# Fitting a minibinder to an HPt domain

A protein surface that mixes hydrocarbon with charge poses a chemical problem: a binder must cover the greasy patches without stranding polar groups away from water. The site studied here, on an HPt domain-containing protein from Zhongshania, was such a surface, with leucines and a methionine among lysines, histidines and glutamates.

Target sequence: MSQNNKHTPESIDAQLAELQKGYISKLSEKLQAIMVLWNTYTANKNDADELHKLYRAVHSVAGTSAMLNITEVHQICAEIELILLQMLNPEADEISDHTKLHQLFSQLQILRSNHDFKAMPINLNEHLS

Starting minibinder, 77 residues: QNILEELMGGKDEEEVFVKLMAIAYEEVGGDEEKLREIFEPYLFKANPNVPPEGLPPEVVEIAWEELKVLLAEYLAQ

Computed backbone of the complex, before any changes:
Amino acid sequence: MSQNNKHTPESIDAQLAELQKGYISKLSEKLQAIMVLWNTYTANKNDADELHKLYRAVHSVAGTSAMLNITEVHQICAEIELILLQMLNPEADEISDHTKLHQLFSQLQILRSNHDFKAMPINLNEHLS
Amino acid sequence: QNILEELMGGKDEEEVFVKLMAIAYEEVGGDEEKLREIFEPYLFKANPNVPPEGLPPEVVEIAWEELKVLLAEYLAQ
């Protein structure tokens, strides 16, 4: 009877869920730090160092949320990351992306305010096959 | 500070990567080559100053060796 096994080793699904929960517990603080970097960048227009700091912070959260299937955080951060990467490339065509960035950061702030950090189950089997 | 932390963008993110690898390590029965095939694309995500073909091979090997040390330390806990 499964109820009688107090010390049953955690399943892989349970270990993955615990890993997701651990990172999610830090996301509100990380997204707030990203918002501070965005505000600093807009206050210091064209500062390459501030843009690079913002990019690195967004890149870090986008990549980790992708690995952990924190879907909405990943989707919004990945869109922001793509625009920031274009802005860091001096040979890229200039585009009017500040309007889109303001929209995306507003969406991210709404996710943060609502603590809406849903994670879908991680499927390691697709990587193993 | 170190190559792996820089590639992941932070210490929390590095820690997530190592823990995810440890879980996968059990799935592959400790098969290091299979583990590397799964995780190498995630480990070496290019920054904006690196060409699309990825990191230099020597940087890849250093990062992988750092990962293996961290994984071994984590598994020994």

Nothing was assayed; all structures and effects on binding were computed predictions. Each variant was made from the template, the best design up to that point, and compared with it. Replacements always refer to the binder.

## E27K+I38Y

The binder's E27, in helix 2, grazed the target's I12, while I38, in helix 3, rested against the target's H127 and L128. Replacing both gave a better predicted binder, which became the template. K27 lay against the target's I12 and L124 and hydrogen-bonded to its N125; Y38 kept the isoleucine's partners. The lysine's reach and the larger ring may both have helped, but their effects were not separated here.

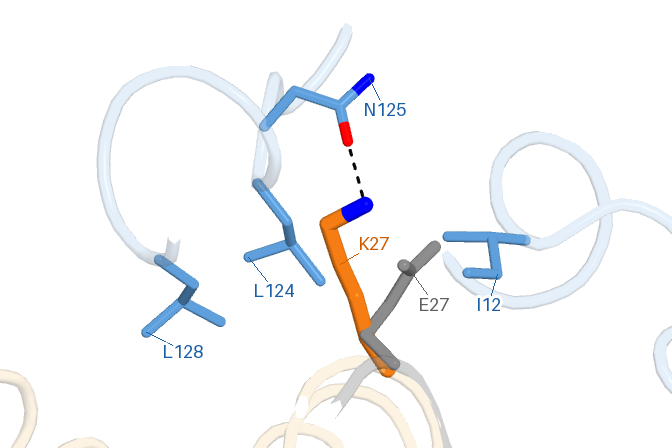
E27K near the target's I12, L124, N125 and L128, with the old side chain gray, the new one orange and target residues blue. Dashes in these pictures mark polar contacts in a single prediction; some don't hold up in repeat predictions, and the text doesn't count them.

## E6Y+F44K

E6, in helix 1, only brushed the target's R56, and F44, in helix 3, had no lasting contact with the target. Binding of this variant was expected to be stronger than the template's, and both replacements were kept. Y6 settled against the target's R56, K44 made no regular contact, and the binder's E26 gained a hydrogen bond to the target's Q15. Aromatic rings pair well with arginine, a plausible explanation, although K44 could have contributed indirectly.

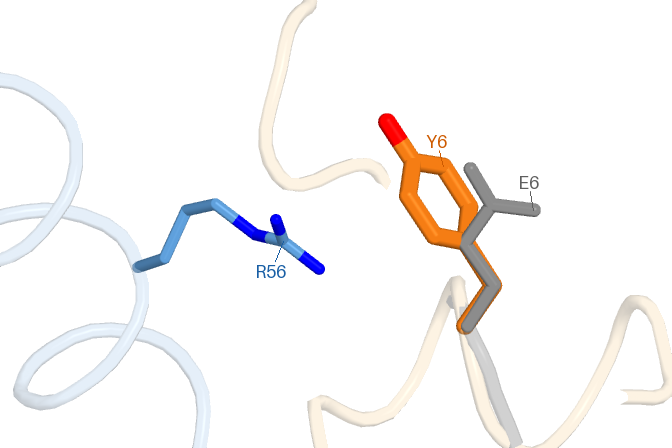
E6Y beside the target's R56.

## K27E

This reversion removed the lysine that touched the target's I12, L124 and N125. In the model, it appeared to leave binding unaffected, and the template stood. E27 lay against the target's I12 and L128, while the hydrogen bonds to its N125 and, from the binder's E26, to its Q15 disappeared. Neither bond seemed essential.

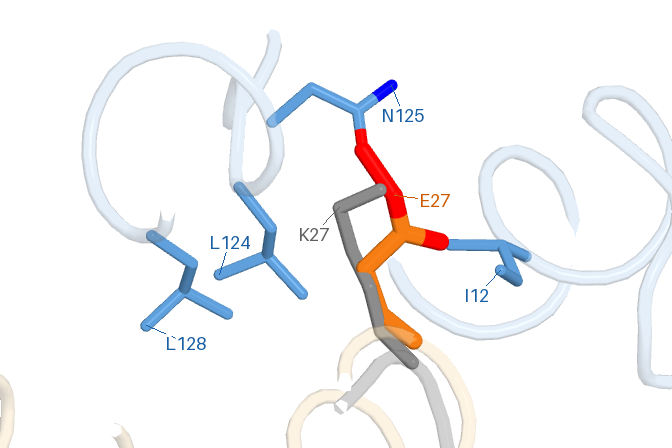
K27E with the target's I12, L124, N125 and L128.

## Y38I

Y38, by then touching the target's L124, H127 and L128, was returned to isoleucine. No change in binding was predicted, so tyrosine stayed. I38 lost the target's L124, but the binder's A24 picked it up, and E37 reached the target's L128 and S129 backbone. Neighbors may thus have compensated. Neither K27 nor Y38 was individually necessary in this template.

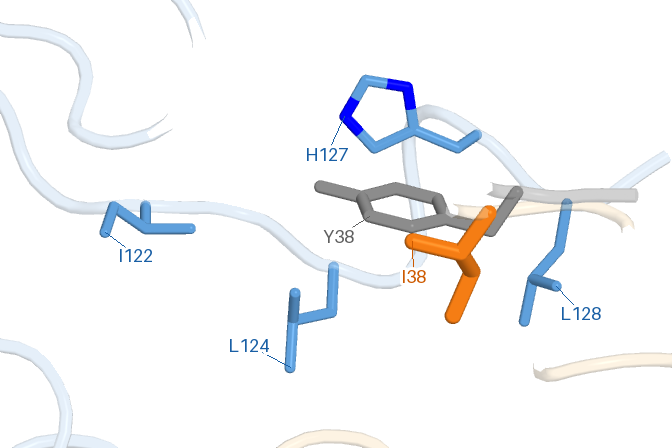
Y38I with the target's I122, L124, H127 and L128.

## L20A+Y38L

L20, in helix 2, sat against the target's L19 and M67, and Y38 against its L124, H127 and L128. The variant was expected to bind more weakly than the template and was set aside. A20 scarcely reached its partners, and L38 lost the target's H127. Since position 38 had tolerated isoleucine, the lost hydrocarbon at position 20 was the likelier cause, though it was not isolated.

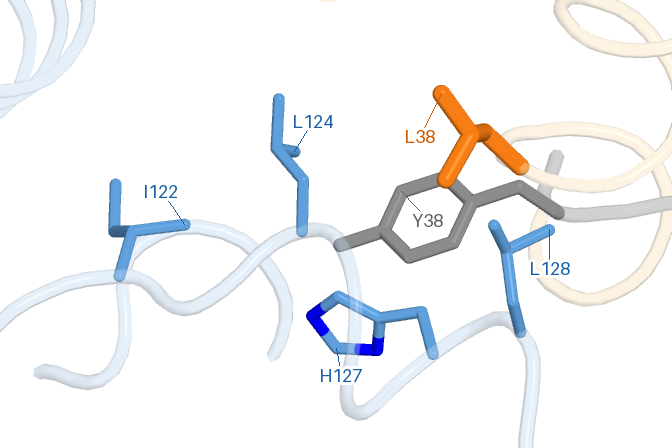
Y38L with the target's I122, L124, H127 and L128.

## A24I+K45S

A24, in helix 2, lightly touched the target's L124 and L128; K45, in helix 3, shared a backbone hydrogen bond with the target's H59. The modeled pair appeared to leave binding unaltered and was not kept. I24 made fuller contact with the target's L124, to no evident benefit. S45 preserved the hydrogen bond, as suits an interaction made through the backbone.

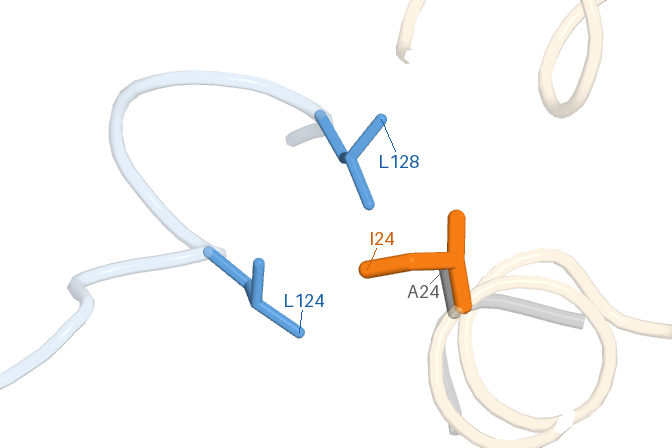
A24I near the target's L124 and L128.

## D12G+V16Q

In helix 2, D12 formed salt bridges with the target's K26 and K30, and V16 nestled among its L19, Y23, T64 and L68. The prediction was a far worse binder, and the template was retained. G12 lost both lysines, Q16 lost both leucines, and the binder's E13 lost the target's Y23 and T64. Glycine also tends to destabilize helices, so lost charge pairing, a looser helix and poorer packing could all have contributed.

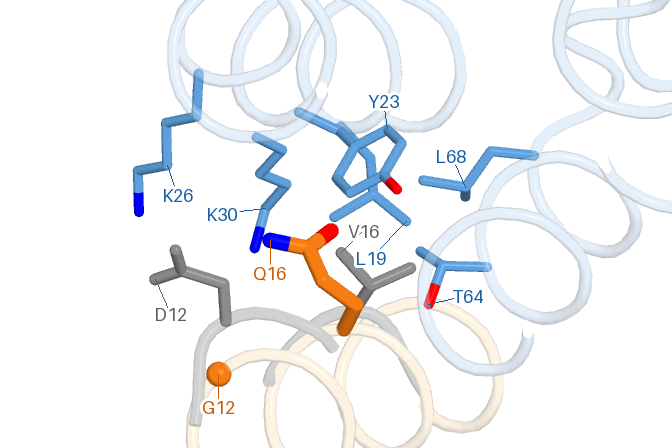
D12G+V16Q with the target's L19, Y23, K26, K30, T64 and L68.

## E13I

E13, in helix 2, hydrogen-bonded to the target's Y23, touched its T64 and formed a salt bridge with its K30. With isoleucine there, expected binding fell below the template's, so glutamate stayed. I13 lay against the target's G63, T64 and M67 instead, and the binder's Y6 lost its packing against the target's R56. The added hydrophobic contact apparently could not replace a carboxylate serving both a hydroxyl and a positive charge.

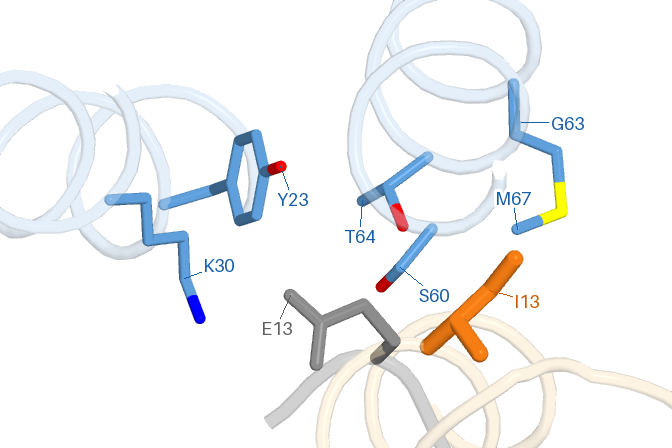
E13I with the target's Y23, K30, S60, G63, T64 and M67.

## E26L+K45M

E26, in helix 2, hydrogen-bonded to the target's Q15, and K45 had its backbone bond to the target's H59. Modeling suggested that these replacements left binding unaffected, and they were dropped. M45 kept the backbone bond, as serine had, while L26 found no stable partner. The bond to the target's Q15 again looked dispensable, perhaps because water could replace it.

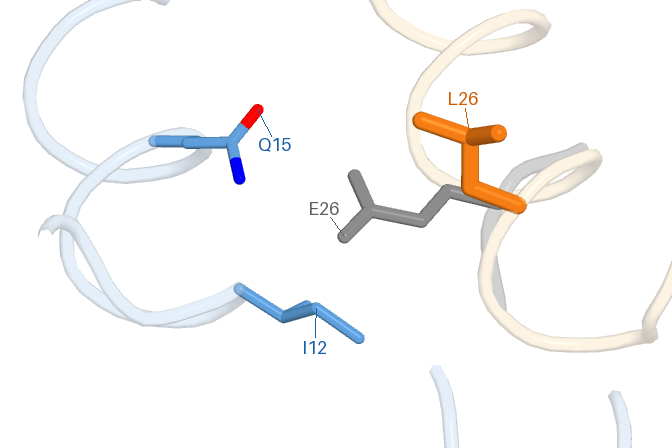
E26L near the target's I12 and Q15.

## L20I

Here L20, which contacted the target's L19 and M67, was exchanged for its isomer. The result was a worse predicted binder, and leucine remained. I20 kept both partners and added the target's L68, while the binder's E26 lost its bond to the target's Q15. The contacts did not readily explain the decline; isoleucine's branch next to the backbone may have fitted the helix or the patch less well.

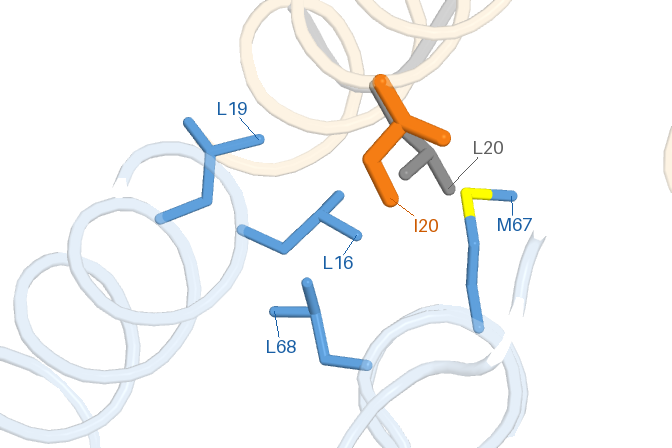
L20I with the target's L16, L19, M67 and L68.

## V16D

V16, lodged among the target's L19, Y23, T64 and L68, was replaced with a charged residue. Binding was expected to be on par with the template's, which was kept. D16 only skimmed those residues and the target's M67, and the binder's E13 lost the target's Y23. The contacts did not explain this tolerance, but it suggested that losing valine was not enough to account for D12G+V16Q.

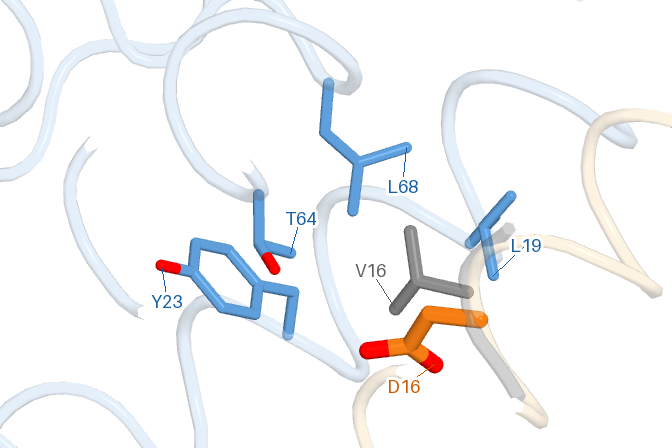
V16D with the target's L19, Y23, T64 and L68.

## L7N+K19L

L7, in helix 1, grazed the target's H59, and the binder's K19, in helix 2, leaned on the target's L19. The modeled replacements appeared to impair binding and were discarded. N7 gained a backbone hydrogen bond to the target's H59, and the new leucine kept the lysine's partner. These contacts offered no explanation, and neither replacement could be singled out.

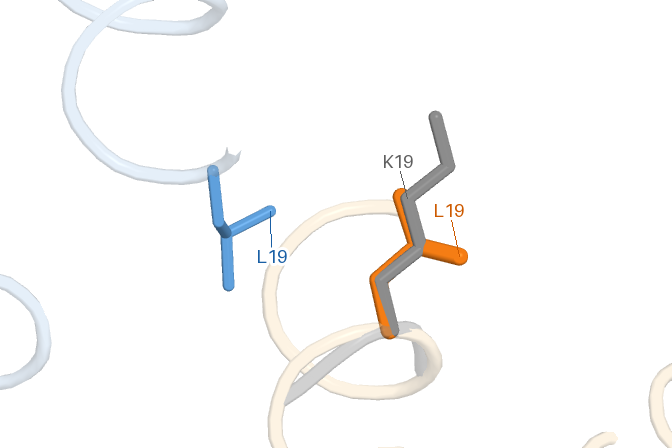
The binder's K19L beside the target's L19.

## K19R

The same lysine, resting on the target's L19, was next replaced with arginine. The prediction was no change in binding, and lysine stayed. R19 held the contact, although the binder's V16 lost its own with that leucine. Both side chains offer a hydrocarbon stem and a positive tip, which probably made them interchangeable.

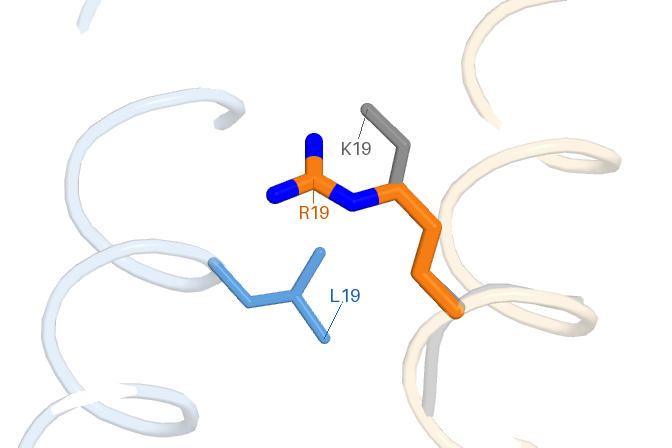
The binder's K19R beside the target's L19.

## P41H

P41, in helix 3, made no persistent contact with the target. With histidine in its place, binding was expected to be far stronger than the template's, and the variant became the new template. H41 hydrogen-bonded to the target's E126 and lay against both that residue and H127. Elsewhere, the binder's L7 gained a backbone bond to the target's H59, and M8 met the target's M67, though a few other contacts lapsed. Histidine probably supplied reach and a hydrogen-bond donor that proline lacked; removing proline may also have eased the helix.

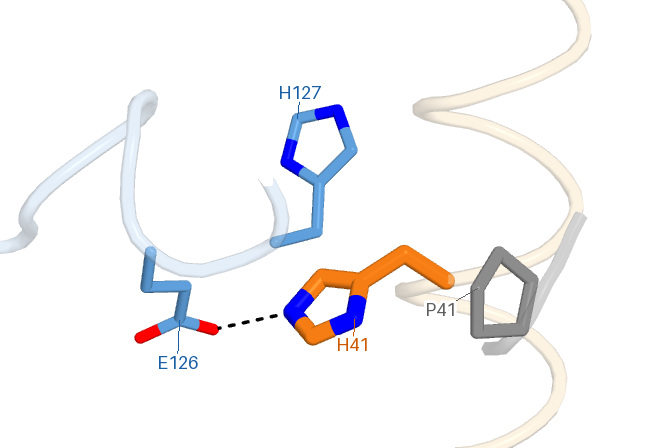
P41H near the target's E126 and H127, with the old binder laid onto the new pose.

## D12Q+E15Y

D12 still paired with the target's K26 and K30, whereas E15, also in helix 2, had no regular partner on the target. In the model, the replacements appeared to leave binding unaffected, and neither was adopted. Q12 traded the salt bridges for a hydrogen bond to the target's K30, Y15 stayed unengaged, and the binder's E13 lost the target's Y23 and T64. A neutral hydrogen-bond acceptor apparently could serve at position 12.

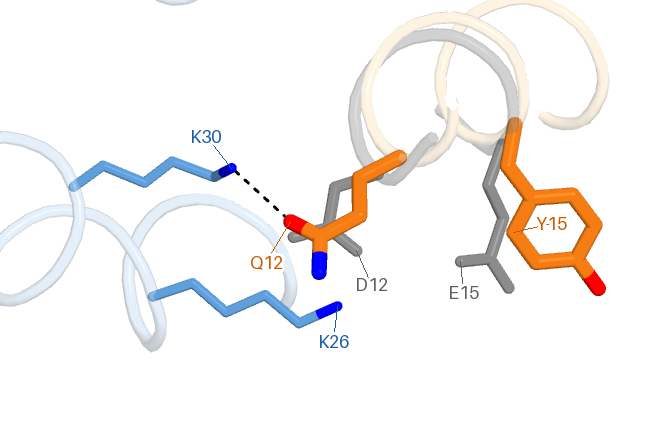
D12Q+E15Y with the target's K26 and K30.

## D12A+E13R

This variant removed the neighboring carboxylates that engaged the target's K26, K30 and Y23. It was predicted to be a far worse binder and was rejected. A12 lost touch with the target, and R13 turned toward the target's H59, S60 and G63, hydrogen-bonding to the histidine. The binder's Y6 and L7 lost their hold on the target's R56 and H59. Leaving the lysines unpaired while adding positive charge nearby was the likely cause, though the replacements' shares were unknown.

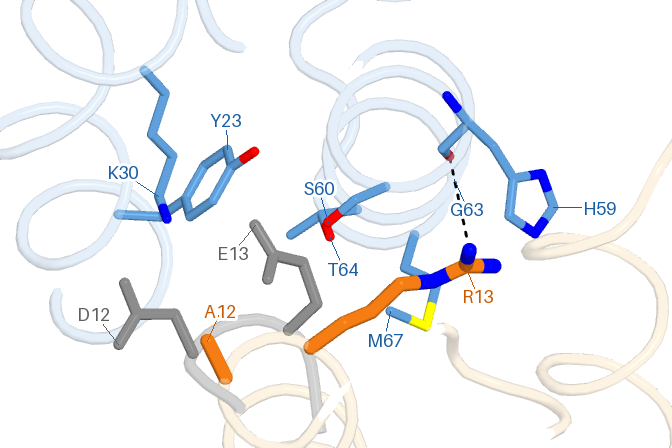
D12A+E13R with the target's Y23, K30, H59, S60, G63, T64 and M67.

## Y6W+E26L

Y6 lay against the target's R56 and shared a backbone hydrogen bond with it; E26 touched the target's I12 and bonded to its Q15. Expected binding matched the template's, so the template stood. W6 preserved both interactions, suggesting that either ring suited the arginine, and L26 again sat clear of the target.

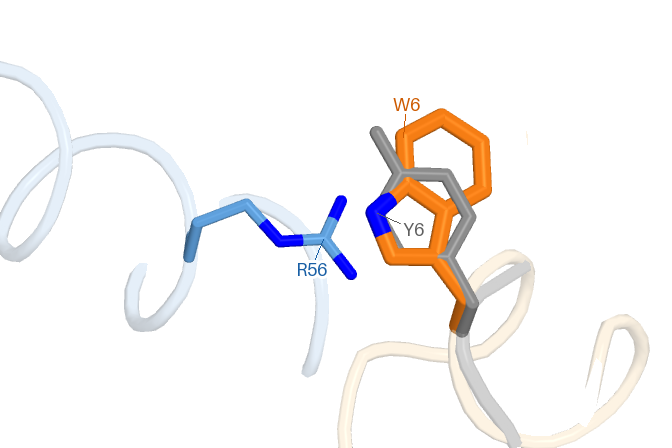
Y6W beside the target's R56.

## The resulting design

The best design carried E6Y+E27K+I38Y+P41H+F44K. It was predicted to bind far better than the starting design, and its interface was modeled with confidence.

Final sequence: QNILEYLMGGKDEEEVFVKLMAIAYEKVGGDEEKLREYFEHYLKKANPNVPPEGLPPEVVEIAWEELKVLLAEYLAQ

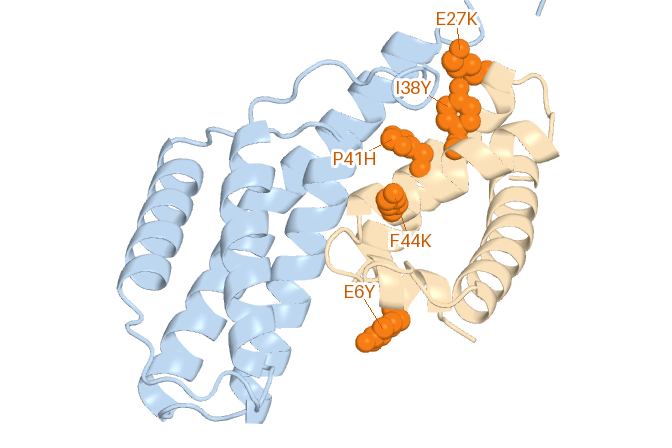
The final complex, with the target pale blue, the binder pale orange and the side chains that differ from the start as orange spheres.

## What this target wants

The predictions favored a hydrophobic helix face flanked by polar partners. On binder helix 2, V16, F17, L20 and I23 covered the patch that included the target's L16, L19, Y23, M67 and L68. Leucine was preferred at position 20, whereas position 16 tolerated even aspartate; positions 17 and 23 were never varied. Beside the target's K26 and K30, the models favored glutamate at binder position 13 and aspartate or glutamine at 12.

On helix 3, histidine at position 41, facing the target's E126 and H127, gave the clearest predicted gain from a single replacement. An aromatic ring at binder position 6 suited the target's R56, although its benefit was never isolated. Binder positions 26, 27, 38 and 45 accepted some substitution before H41 was introduced, and of these only 26 was varied afterward.

The predictions argued against shrinking or reshaping the binder's L20, making position 13 hydrophobic or positive, and stripping position 12 of its polar group, though the last was only tried alongside other replacements. Additional contacts alone did not ensure better predicted binding.